# A nanobody against a cyanobacterial Hfq-related protein

We began with a nanobody seated against the strands and an adjoining loop of an Hfq-related domain-containing protein from the Cyanobacteriota/Melainabacteria group. Every structure and binding effect here was a model prediction, and experiments might show something different.

The target: MELKGPSEAEVKKFIKFEARMEFITVAGHHFRGTLLWADNSAFHIKLDESEKTITILKTAIVYYAAI

The starting nanobody: QVQLQESGGGLVQAGGSLRLSCAASGRTSNILLMGWFRQAPGKEREFVATILWSVGNTYYTDSVKGRFTISRDNAKNTVYLQMNSLKPDDTAVYYCAAFVLEYDSGGRRHVTIYWGQGTQVTVSS

The predicted pose of the binder on its target:
Amino acid sequence: MELKGPSEAEVKKFIKFEARMEFITVAGHHFRGTLLWADNSAFHIKLDESEKTITILKTAIVYYAAI
Amino acid sequence: QVQLQESGGGLVQAGGSLRLSCAASGRTSNILLMGWFRQAPGKEREFVATILWSVGNTYYTDSVKGRFTISRDNAKNTVYLQMNSLKPDDTAVYYCAAFVLEYDSGGRRHVTIYWGQGTQVTVSS
């Protein structure tokens, strides 16, 4: 698996502890923010700069990790 | 730490073809993806195509699907954009980008985006 991301268990911990994350999408978007929650298809993130919440489909993500 | 050199732009008639190249040099061991973005006068830079460096999956903006093909040569750290059936609306400066996983002095990782200088593509009617 060449796409990089935490395990399902790690994701649950990141949500619980409000870990700061970075995400890179297939279209070259670079997002930083707090992972609020996740479902089967998507991550829901509060962005650092604007405090806005965005939804990123898991299939659009190339890379994500806690920072 | 990473330098990108684009080439292959120019003037071409509508319906024609061009092939862009972008060679990465420097600390290239952790490239996540490379891709092409373009900026027409008075507009924001927009995504055109990306390729995941290890696995080779490709992604395109809707307006270029079926006409443009991104490919790579991992041995040369080079990404290509084959541009067919060009339209005047494709006129822009095309920028190569590399998304690179890097480590700071404390060992923490982050993604840095490196950009080329751009190459002009002009499609005349």
């Amino acid at each position: 698996m060449e796409l990089k991301g935490p395990s399902e268990a790690e994701v649950k911990k990141f949500i619980k502890f409000e870990a700061r994350m970075e995400f890179i999408t297939v279209a070259g978007h670079h997002f930083r923010g707090t992972l609020l929650w996740a479902d089967n298809s998507a991550f829901h993130i509060k962005l650092d700069e604007s405090e806005k919440t965005i939804t990123i489909l898991k299939t659009a993500i190339v890379y994500y990790a806690a920072i | 730490q990473v330098q990108l050199q684009e080439s292959g732009g120019g003037l071409v008639q509508a319906g024609g073809s061009l092939r862009l190249s972008c060679a990465a040099s420097g600390r290239t061991s952790n490239i996540l993806l490379m891709g092409w973005f373009r900026q027409a006068p008075g507009k924001e830079r927009e995504f055109v195509a990306t390729i995941l460096w290890s696995v080779g999956n490709t992604y395109y903006t809707d307006s270029v699907k079926g006409r443009f093909t991104i490919s790579r040569d991992n041995a040369k750290n080079t990404v290509y954009l084959q541009m067919n059936s060009l339209k005047p609306d494709d006129t822009a400066v095309y920028y190569c980008a590399a998304f690179v996983l890097e480590y700071d002095s404390g060992g923490r990782r982050h993604v840095t985006i490196y950009w080329g200088q751009g190459t002009q593509v002009t499609v005349s009617s």

Residues were numbered sequentially along each chain, without an antibody scheme. In the binder's CDR3, Phe99, Leu101, Val111 and Ile113 covered target Ile24, Gly28, His30 and Tyr63. Binder Arg109 hydrogen-bonded to that tyrosine, and Leu32 of CDR1 leaned against it. CDR2 met target Val26 and Val62, while framework Phe47 rested on target Ala27.

Each candidate carried mutations in the best binder so far, which we called the parent.

## Phe99 to Tyr, Leu101 to Phe

In CDR3, Phe99 lay against target Ile24 and Gly28, and Leu101 against target Tyr63. Carrying both mutations, the binder was predicted to attach far more firmly, and it became the parent.

Tyr99 kept the packing and added a hydrogen bond to the Gly28 backbone, while Phe101 set a ring against Tyr63. Binder Val111 also gained a backbone hydrogen bond to target Arg32. Either mutation, or both, could have tightened the fit.

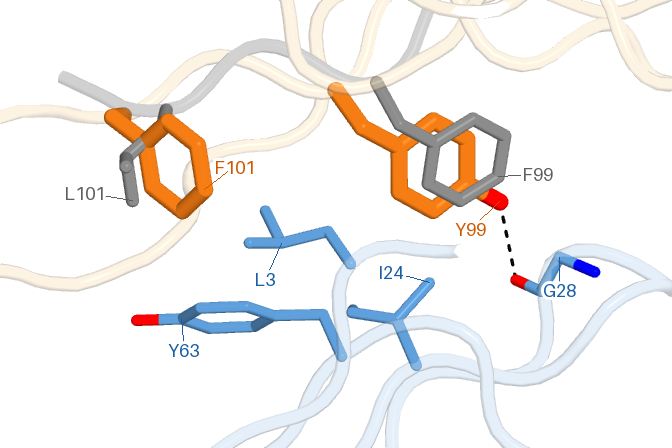
Phe99 to Tyr and Leu101 to Phe near target Ile24, Gly28 and Tyr63, with old side chains gray, new ones orange and target residues blue. These views use one predicted model apiece and draw its polar contacts as dashes; the text goes by what most predictions agree on, which may be fewer bonds.

## Tyr99 to Phe, Phe101 to Leu, Arg109 to Pro

This candidate reversed both mutations and replaced CDR3's Arg109, which touched and hydrogen-bonded to target Tyr63. Relative to the parent, it seemed in the model to strongly disfavor complex formation.

No reliable binding arrangement emerged. Proline could not supply arginine's hydrogen bond, but the reversions alone might have explained the loss.

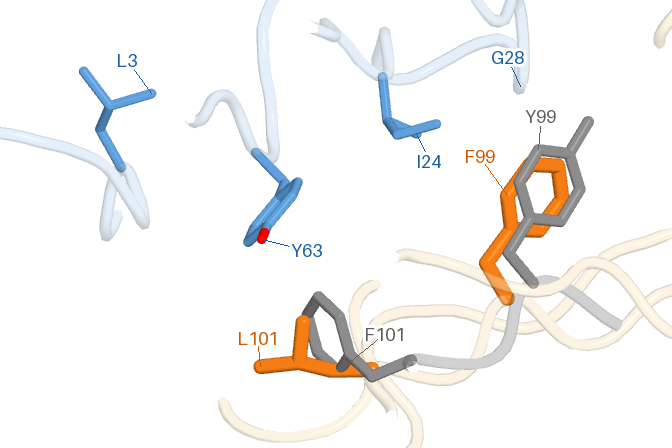
Tyr99 to Phe and Phe101 to Leu near target Ile24, Gly28 and Tyr63.

## Thr50 to Asn, Phe101 to Gln

Thr50 in CDR2 hydrogen-bonded to the backbone of target Val26, and Phe101 rested on target Tyr63. What these mutations did to predicted binding was reduce it.

Asn50 kept the backbone bond. Gln101 traded packing for a hydrogen bond to Tyr63, while binder Arg109 lost its own. Perhaps the tyrosine was better served by a nonpolar neighbor at 101.

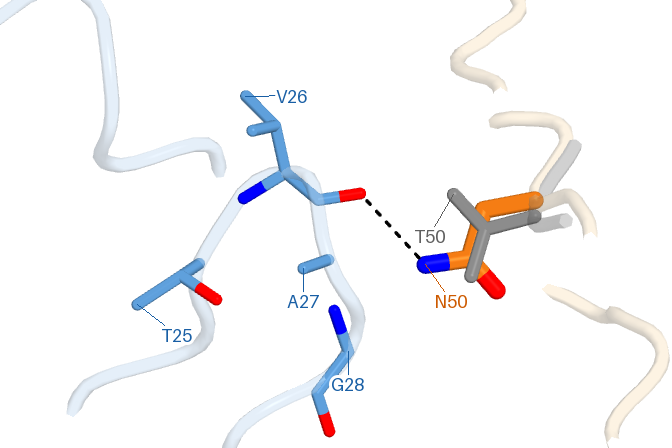
Thr50 to Asn beside target Thr25, Val26, Ala27 and Gly28.

## Ile113 to His

Ile113, late in CDR3, sat against target His30. With histidine there, the binder was expected to hold less firmly.

The two histidines formed a hydrogen bond in place of the packing. A polar bond must compete with water, and this one apparently did not repay the lost nonpolar contact.

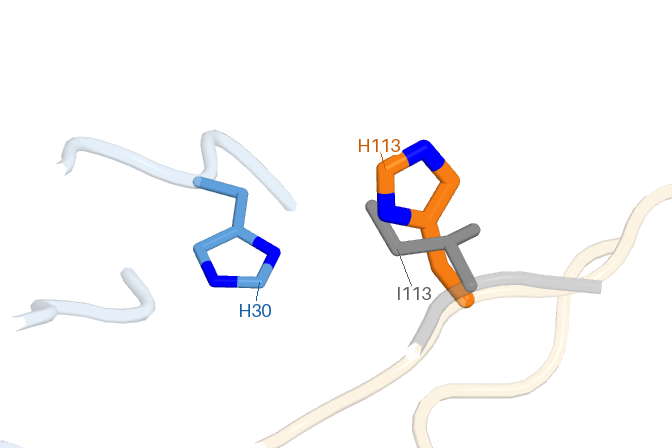
Ile113 to His beside target His30.

## Leu33 to Met, Tyr59 to Trp, Ile113 to Val

Leu33 in CDR1 grazed target Ile24 and Val62, Tyr59 in CDR2 covered target Val26, and Ile113 met target His30. Together, the mutations were predicted to favor complex formation, and all three were carried forward.

Trp59 spanned both valines, Met33 made only light contacts, and Val113 stayed on His30. The broader ring was a plausible source of the gain, though it was not isolated here.

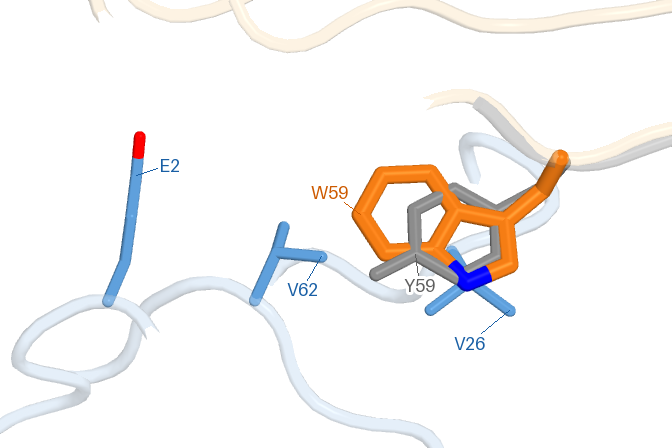
Tyr59 to Trp near target Glu2, Val26 and Val62.

## Thr50 to Glu, Tyr99 to Ser

Both old residues hydrogen-bonded to the target backbone, Thr50 at Val26 and Tyr99 at Gly28. The computed effect on binding was a large reduction.

The model could not place this binder with confidence. Serine lacked tyrosine's ring and reach, and glutamate may have brought an unpaired charge into the interface.

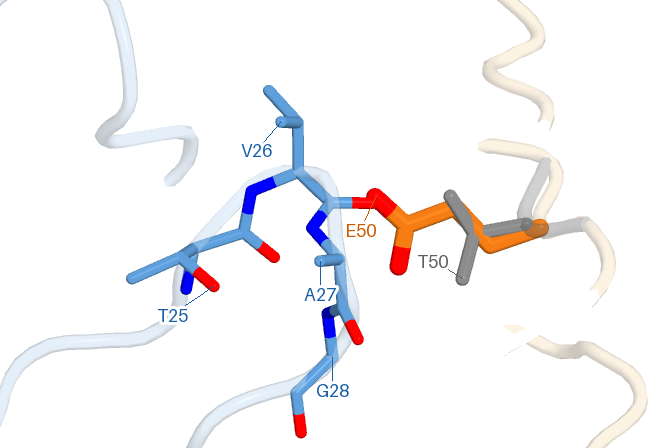
Thr50 to Glu, laid onto the parent's pose, near target Thr25 through Gly28.

## Phe101 to Asp, Val111 to Met

Phe101 touched target Tyr63. Val111, also in CDR3, nestled among target Glu22, Ile24, His30 and Tyr63, with backbone hydrogen bonds to target Glu22 and Arg32. Carrying these mutations, the binder was predicted to attach far less firmly.

Its position became uncertain. A charge in place of a ring, or a longer chain in valine's niche, could each have been responsible.

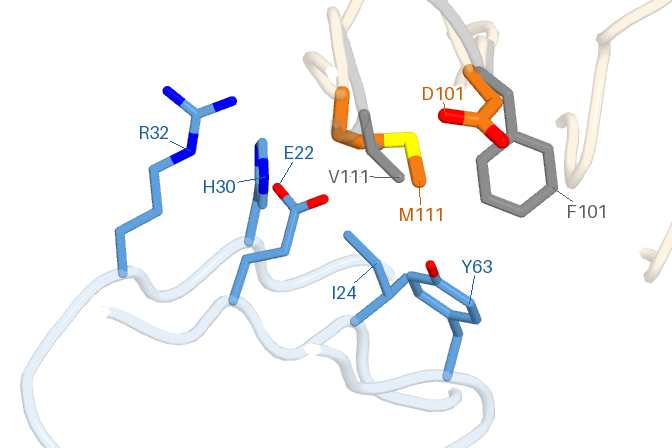
Val111 to Met and Phe101 to Asp, laid onto the parent's pose, near target Glu22, Ile24, His30 and Tyr63.

## Leu52 to Phe

Leu52 in CDR2 lay against target Val62. Relative to the parent, phenylalanine seemed in the model to strongly disfavor the complex.

The ring kept Val62 and reached target Leu3, and binder Phe37 met target Gly28, but Arg109 lost its hydrogen bond to target Tyr63. The extra bulk may have shifted the binder's seating, so new contacts were no guarantee of progress.

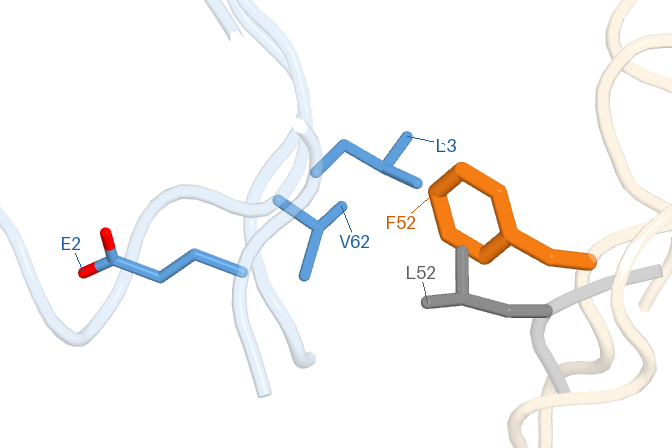
Leu52 to Phe near target Glu2, Leu3 and Val62.

## Tyr99 to His

Tyr99 covered target Ile24 and Gly28 and bonded to the glycine's backbone. What histidine did to predicted binding was reduce it sharply.

His99 preserved those interactions, so the contacts did not explain the loss. A smaller, more polar ring may simply have suited the patch less well.

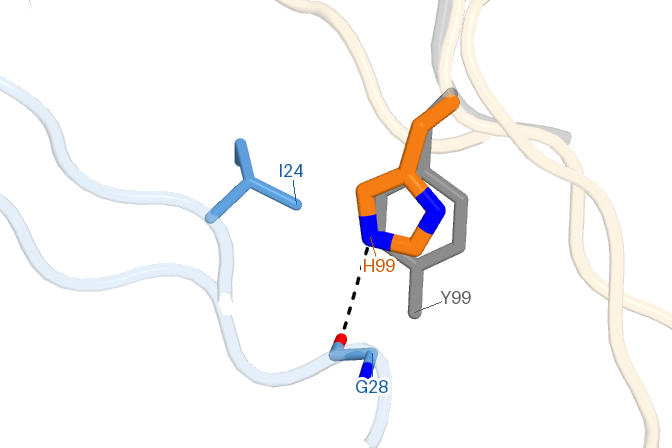
Tyr99 to His beside target Ile24 and Gly28.

## Val55 to Leu, Tyr99 to Phe, His110 to Arg

Val55 in CDR2 touched target Glu2, Tyr99 bonded to target Gly28, and His110 in CDR3 skimmed target Glu22, Arg32 and Ile67. With all three mutations, the binder was expected to attach less firmly.

Phe99 kept the packing without the hydrogen bond, Leu55 hardly reached Glu2, and Arg110 sat near target Arg20 and Arg32. Both the missing hydroxyl and charge repulsion were plausible costs.

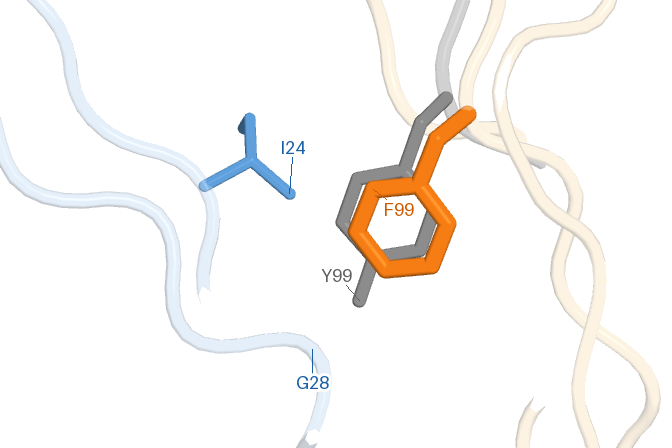
Tyr99 to Phe beside target Ile24 and Gly28.

## Leu52 to Asp

Here the leucine resting on target Val62 became a short, charged residue. Relative to the parent, this was predicted to disfavor complex formation.

Asp52 found no lasting partner. Binder Met33 settled against Val62, but apparently could not make up for leucine's nonpolar contact.

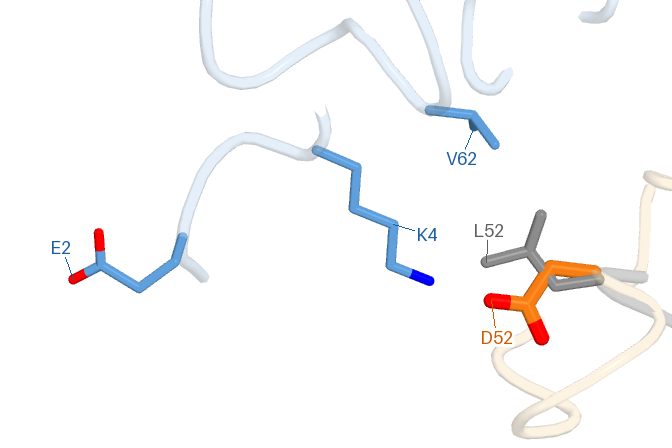
Leu52 to Asp near target Glu2, Lys4 and Val62.

## Leu32 to Ile

The binder's Leu32, in CDR1, leaned on target Tyr63. What isoleucine did to predicted binding was improve it, and this candidate became the parent.

Ile32 met target Leu3 instead, while binder Met33 closed onto target Ile24 and framework Phe37 onto target Gly28. Moving a side-chain branch seemed to let the surrounding surface fit more closely.

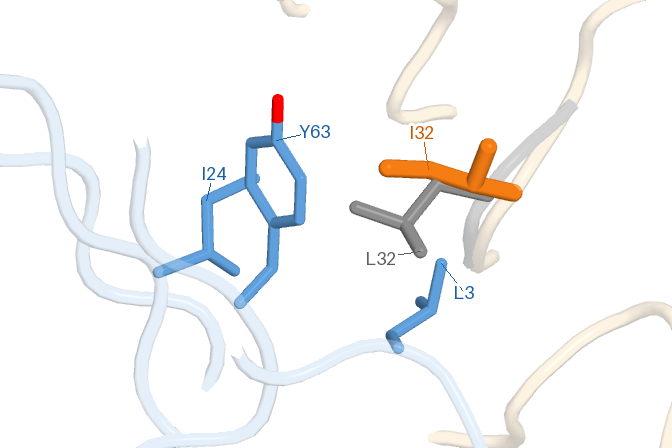
Leu32 to Ile near target Leu3, Ile24 and Tyr63.

## Thr50 to Arg, Asn57 to Tyr, His110 to Ser

Thr50 bonded to target Val26, Asn57 in CDR2 touched target Met1, and His110 made only glancing contacts. Carrying these mutations, the binder was modelled as attaching far less firmly.

No dependable pose was found. A long, charged arginine in threonine's place was one suspect, although the other mutations could have contributed.

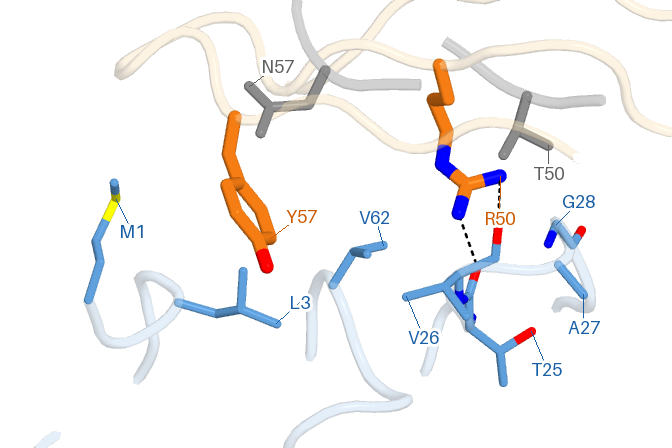
Thr50 to Arg and Asn57 to Tyr near target Met1, Val26, Ala27 and Val62.

## Leu52 to Phe, Val111 to Ile

Leu52 now touched target Met1 and Val62, while Val111 filled its niche by target Ile24 and His30. The pair seemed in the model to strongly disfavor the complex.

Ile111 kept valine's contacts. Phe52 exchanged Met1 for target Leu3, and binder Thr50 lost its bond to target Val26. Given its earlier result alone, phenylalanine was the likelier cause.

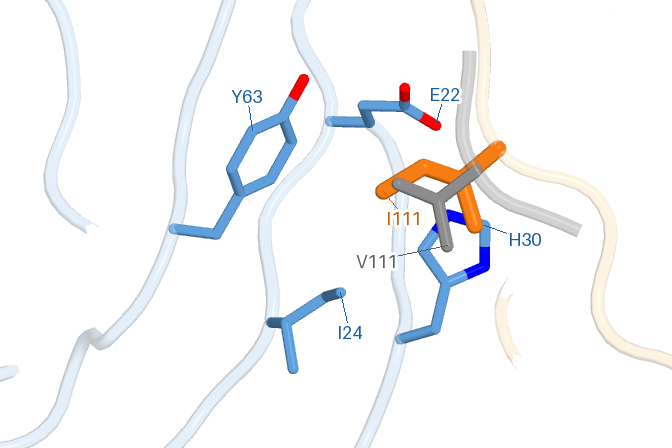
Val111 to Ile among target Glu22, Ile24, His30 and Tyr63.

## Val55 to Ile, Tyr99 to Phe, Arg108 to Val

Val55 and CDR3's Arg108 only brushed target Glu2 and Ile67, respectively, whereas Tyr99 bonded to target Gly28. The computed effect of these mutations was to reduce binding greatly.

The complex was too uncertain for its contacts to be read. Removing tyrosine's hydroxyl probably mattered, but its share could not be separated.

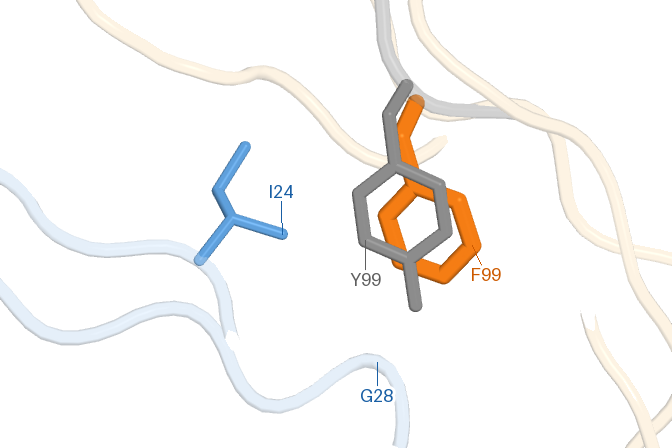
Tyr99 to Phe, laid onto the parent's pose, beside target Ile24 and Gly28.

## Trp59 to Phe

Trp59 stretched across target Met1, Val26 and Val62. With phenylalanine there, the binder was predicted to hold far less firmly.

Phe59 retained only Val26. This lone mutation supported the idea that tryptophan's breadth mattered on that nonpolar patch.

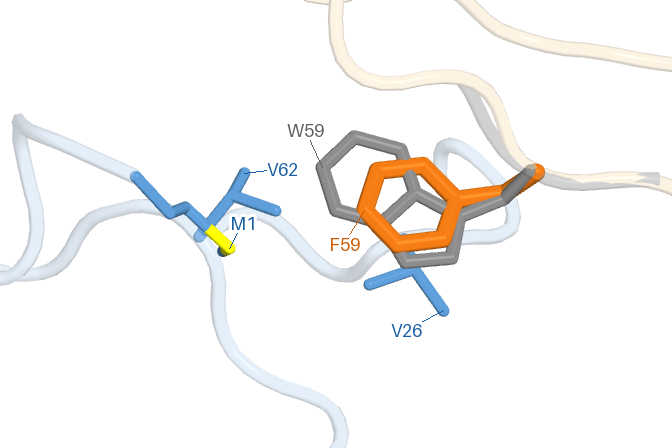
Trp59 to Phe near target Met1, Val26 and Val62.

## Leu52 to Gln, Phe101 to Tyr

Leu52 lay against target Met1 and Val62, and Phe101 against target Tyr63. Relative to the parent, the mutations were expected to strongly disfavor complex formation.

Gln52 kept only Val62, Tyr101 moved to target Leu3, and binder Trp59 lost Val62. Added polarity at either site may have rearranged the packing.

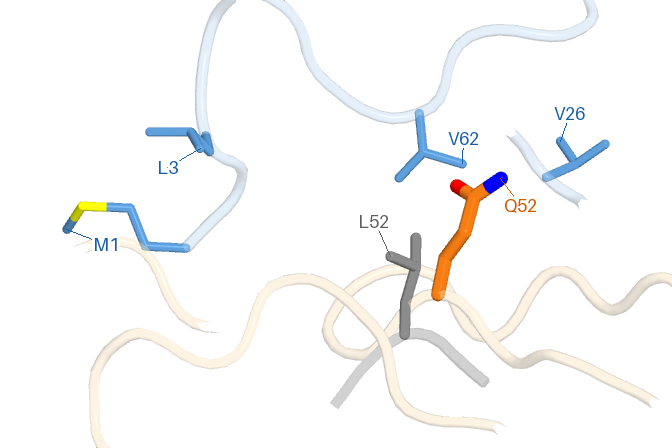
Leu52 to Gln near target Met1, Leu3, Val26 and Val62.

## Leu52 to Ile, Asn57 to Tyr, Trp59 to His

These CDR2 residues all touched target Met1, with Leu52 and Trp59 also covering target Val62. What the candidate did to predicted binding was reduce it.

Ile52 kept Val62, His59 held only target Val26, and Tyr57 had no stable partner. Uncovering Met1 probably hurt, though the contacts did not explain why the loss was milder than with Phe59 alone.

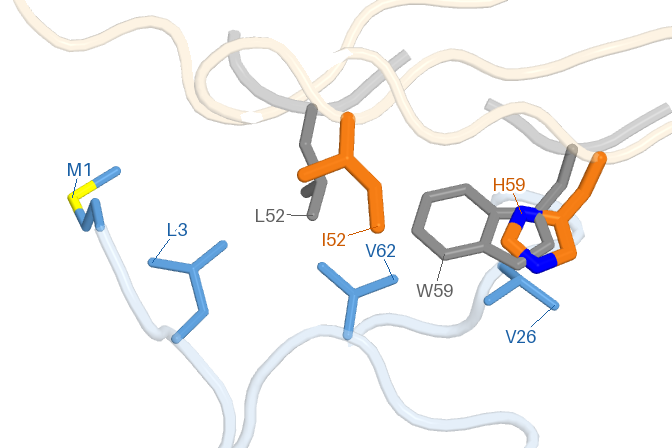
Leu52 to Ile and Trp59 to His near target Met1, Leu3, Val26 and Val62.

## Ile32 to Val, Tyr99 to Arg, Phe101 to Arg

Binder Ile32 met target Leu3, while the two CDR3 rings covered target Ile24, Gly28 and Tyr63. Carrying these mutations, the binder was predicted to attach far less firmly.

No trustworthy arrangement resulted. Replacing both rings with positive charges probably suited this largely nonpolar surface poorly, and valine's part remained unknown.

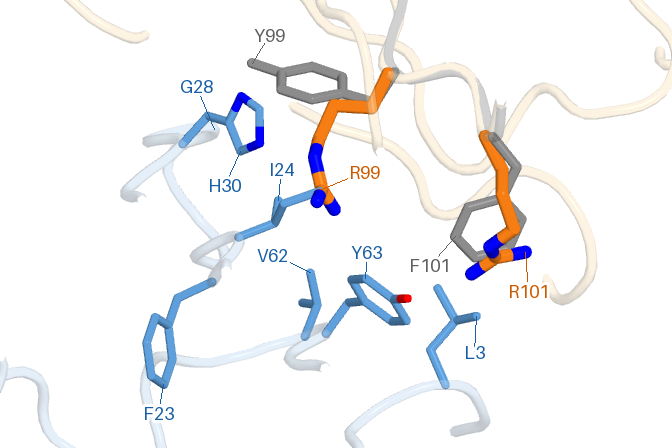
Tyr99 to Arg and Phe101 to Arg, laid onto the parent's pose, near target Ile24, Gly28 and Tyr63.

## The final design and what the target wanted

The best design was the Leu32 to Ile candidate, which also inherited Leu33 to Met, Tyr59 to Trp, Phe99 to Tyr, Leu101 to Phe and Ile113 to Val. Its interface was modelled with confidence, and its predicted binding was far better than at the start.

The final nanobody: QVQLQESGGGLVQAGGSLRLSCAASGRTSNIIMMGWFRQAPGKEREFVATILWSVGNTWYTDSVKGRFTISRDNAKNTVYLQMNSLKPDDTAVYYCAAYVFEYDSGGRRHVTVYWGQGTQVTVSS

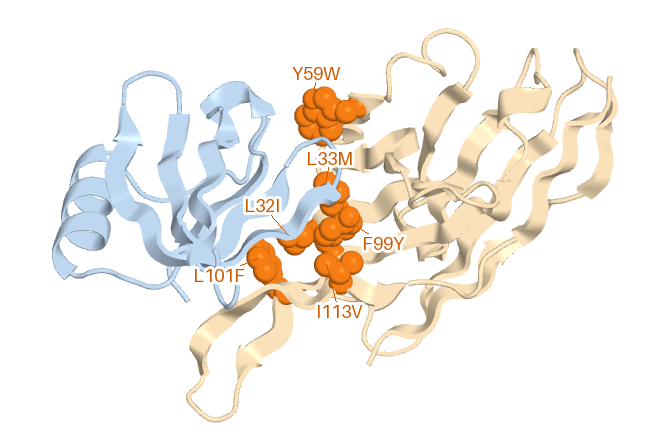
The whole final complex, with the target pale blue, the binder pale orange and side chains that differ from the start as orange spheres.

So what did this target want? The predictions favored fitted nonpolar packing supported by hydrogen bonds. In CDR3, that meant tyrosine at 99, covering target Ile24 and bonding to the Gly28 backbone, phenylalanine at 101 and arginine at 109 against target Tyr63, and compact nonpolar residues at 111 and 113 by target His30. In CDR2, they favored a broad tryptophan at 59 and a medium-sized leucine at 52 over target Met1 and Val62, with a small, neutral hydrogen-bonding residue at 50. In CDR1, they preferred isoleucine to leucine at 32.

Single mutations supported the preferences at binder positions 32, 52, 59, 99 and 113, while the rest depended on contacts and combined changes. The predictions argued against phenylalanine or aspartate at 52, smaller rings at 59, and histidine at 99 or 113. Every candidate with a charge at 50, 99 or 101 also lost a reliable pose, though each carried other mutations too.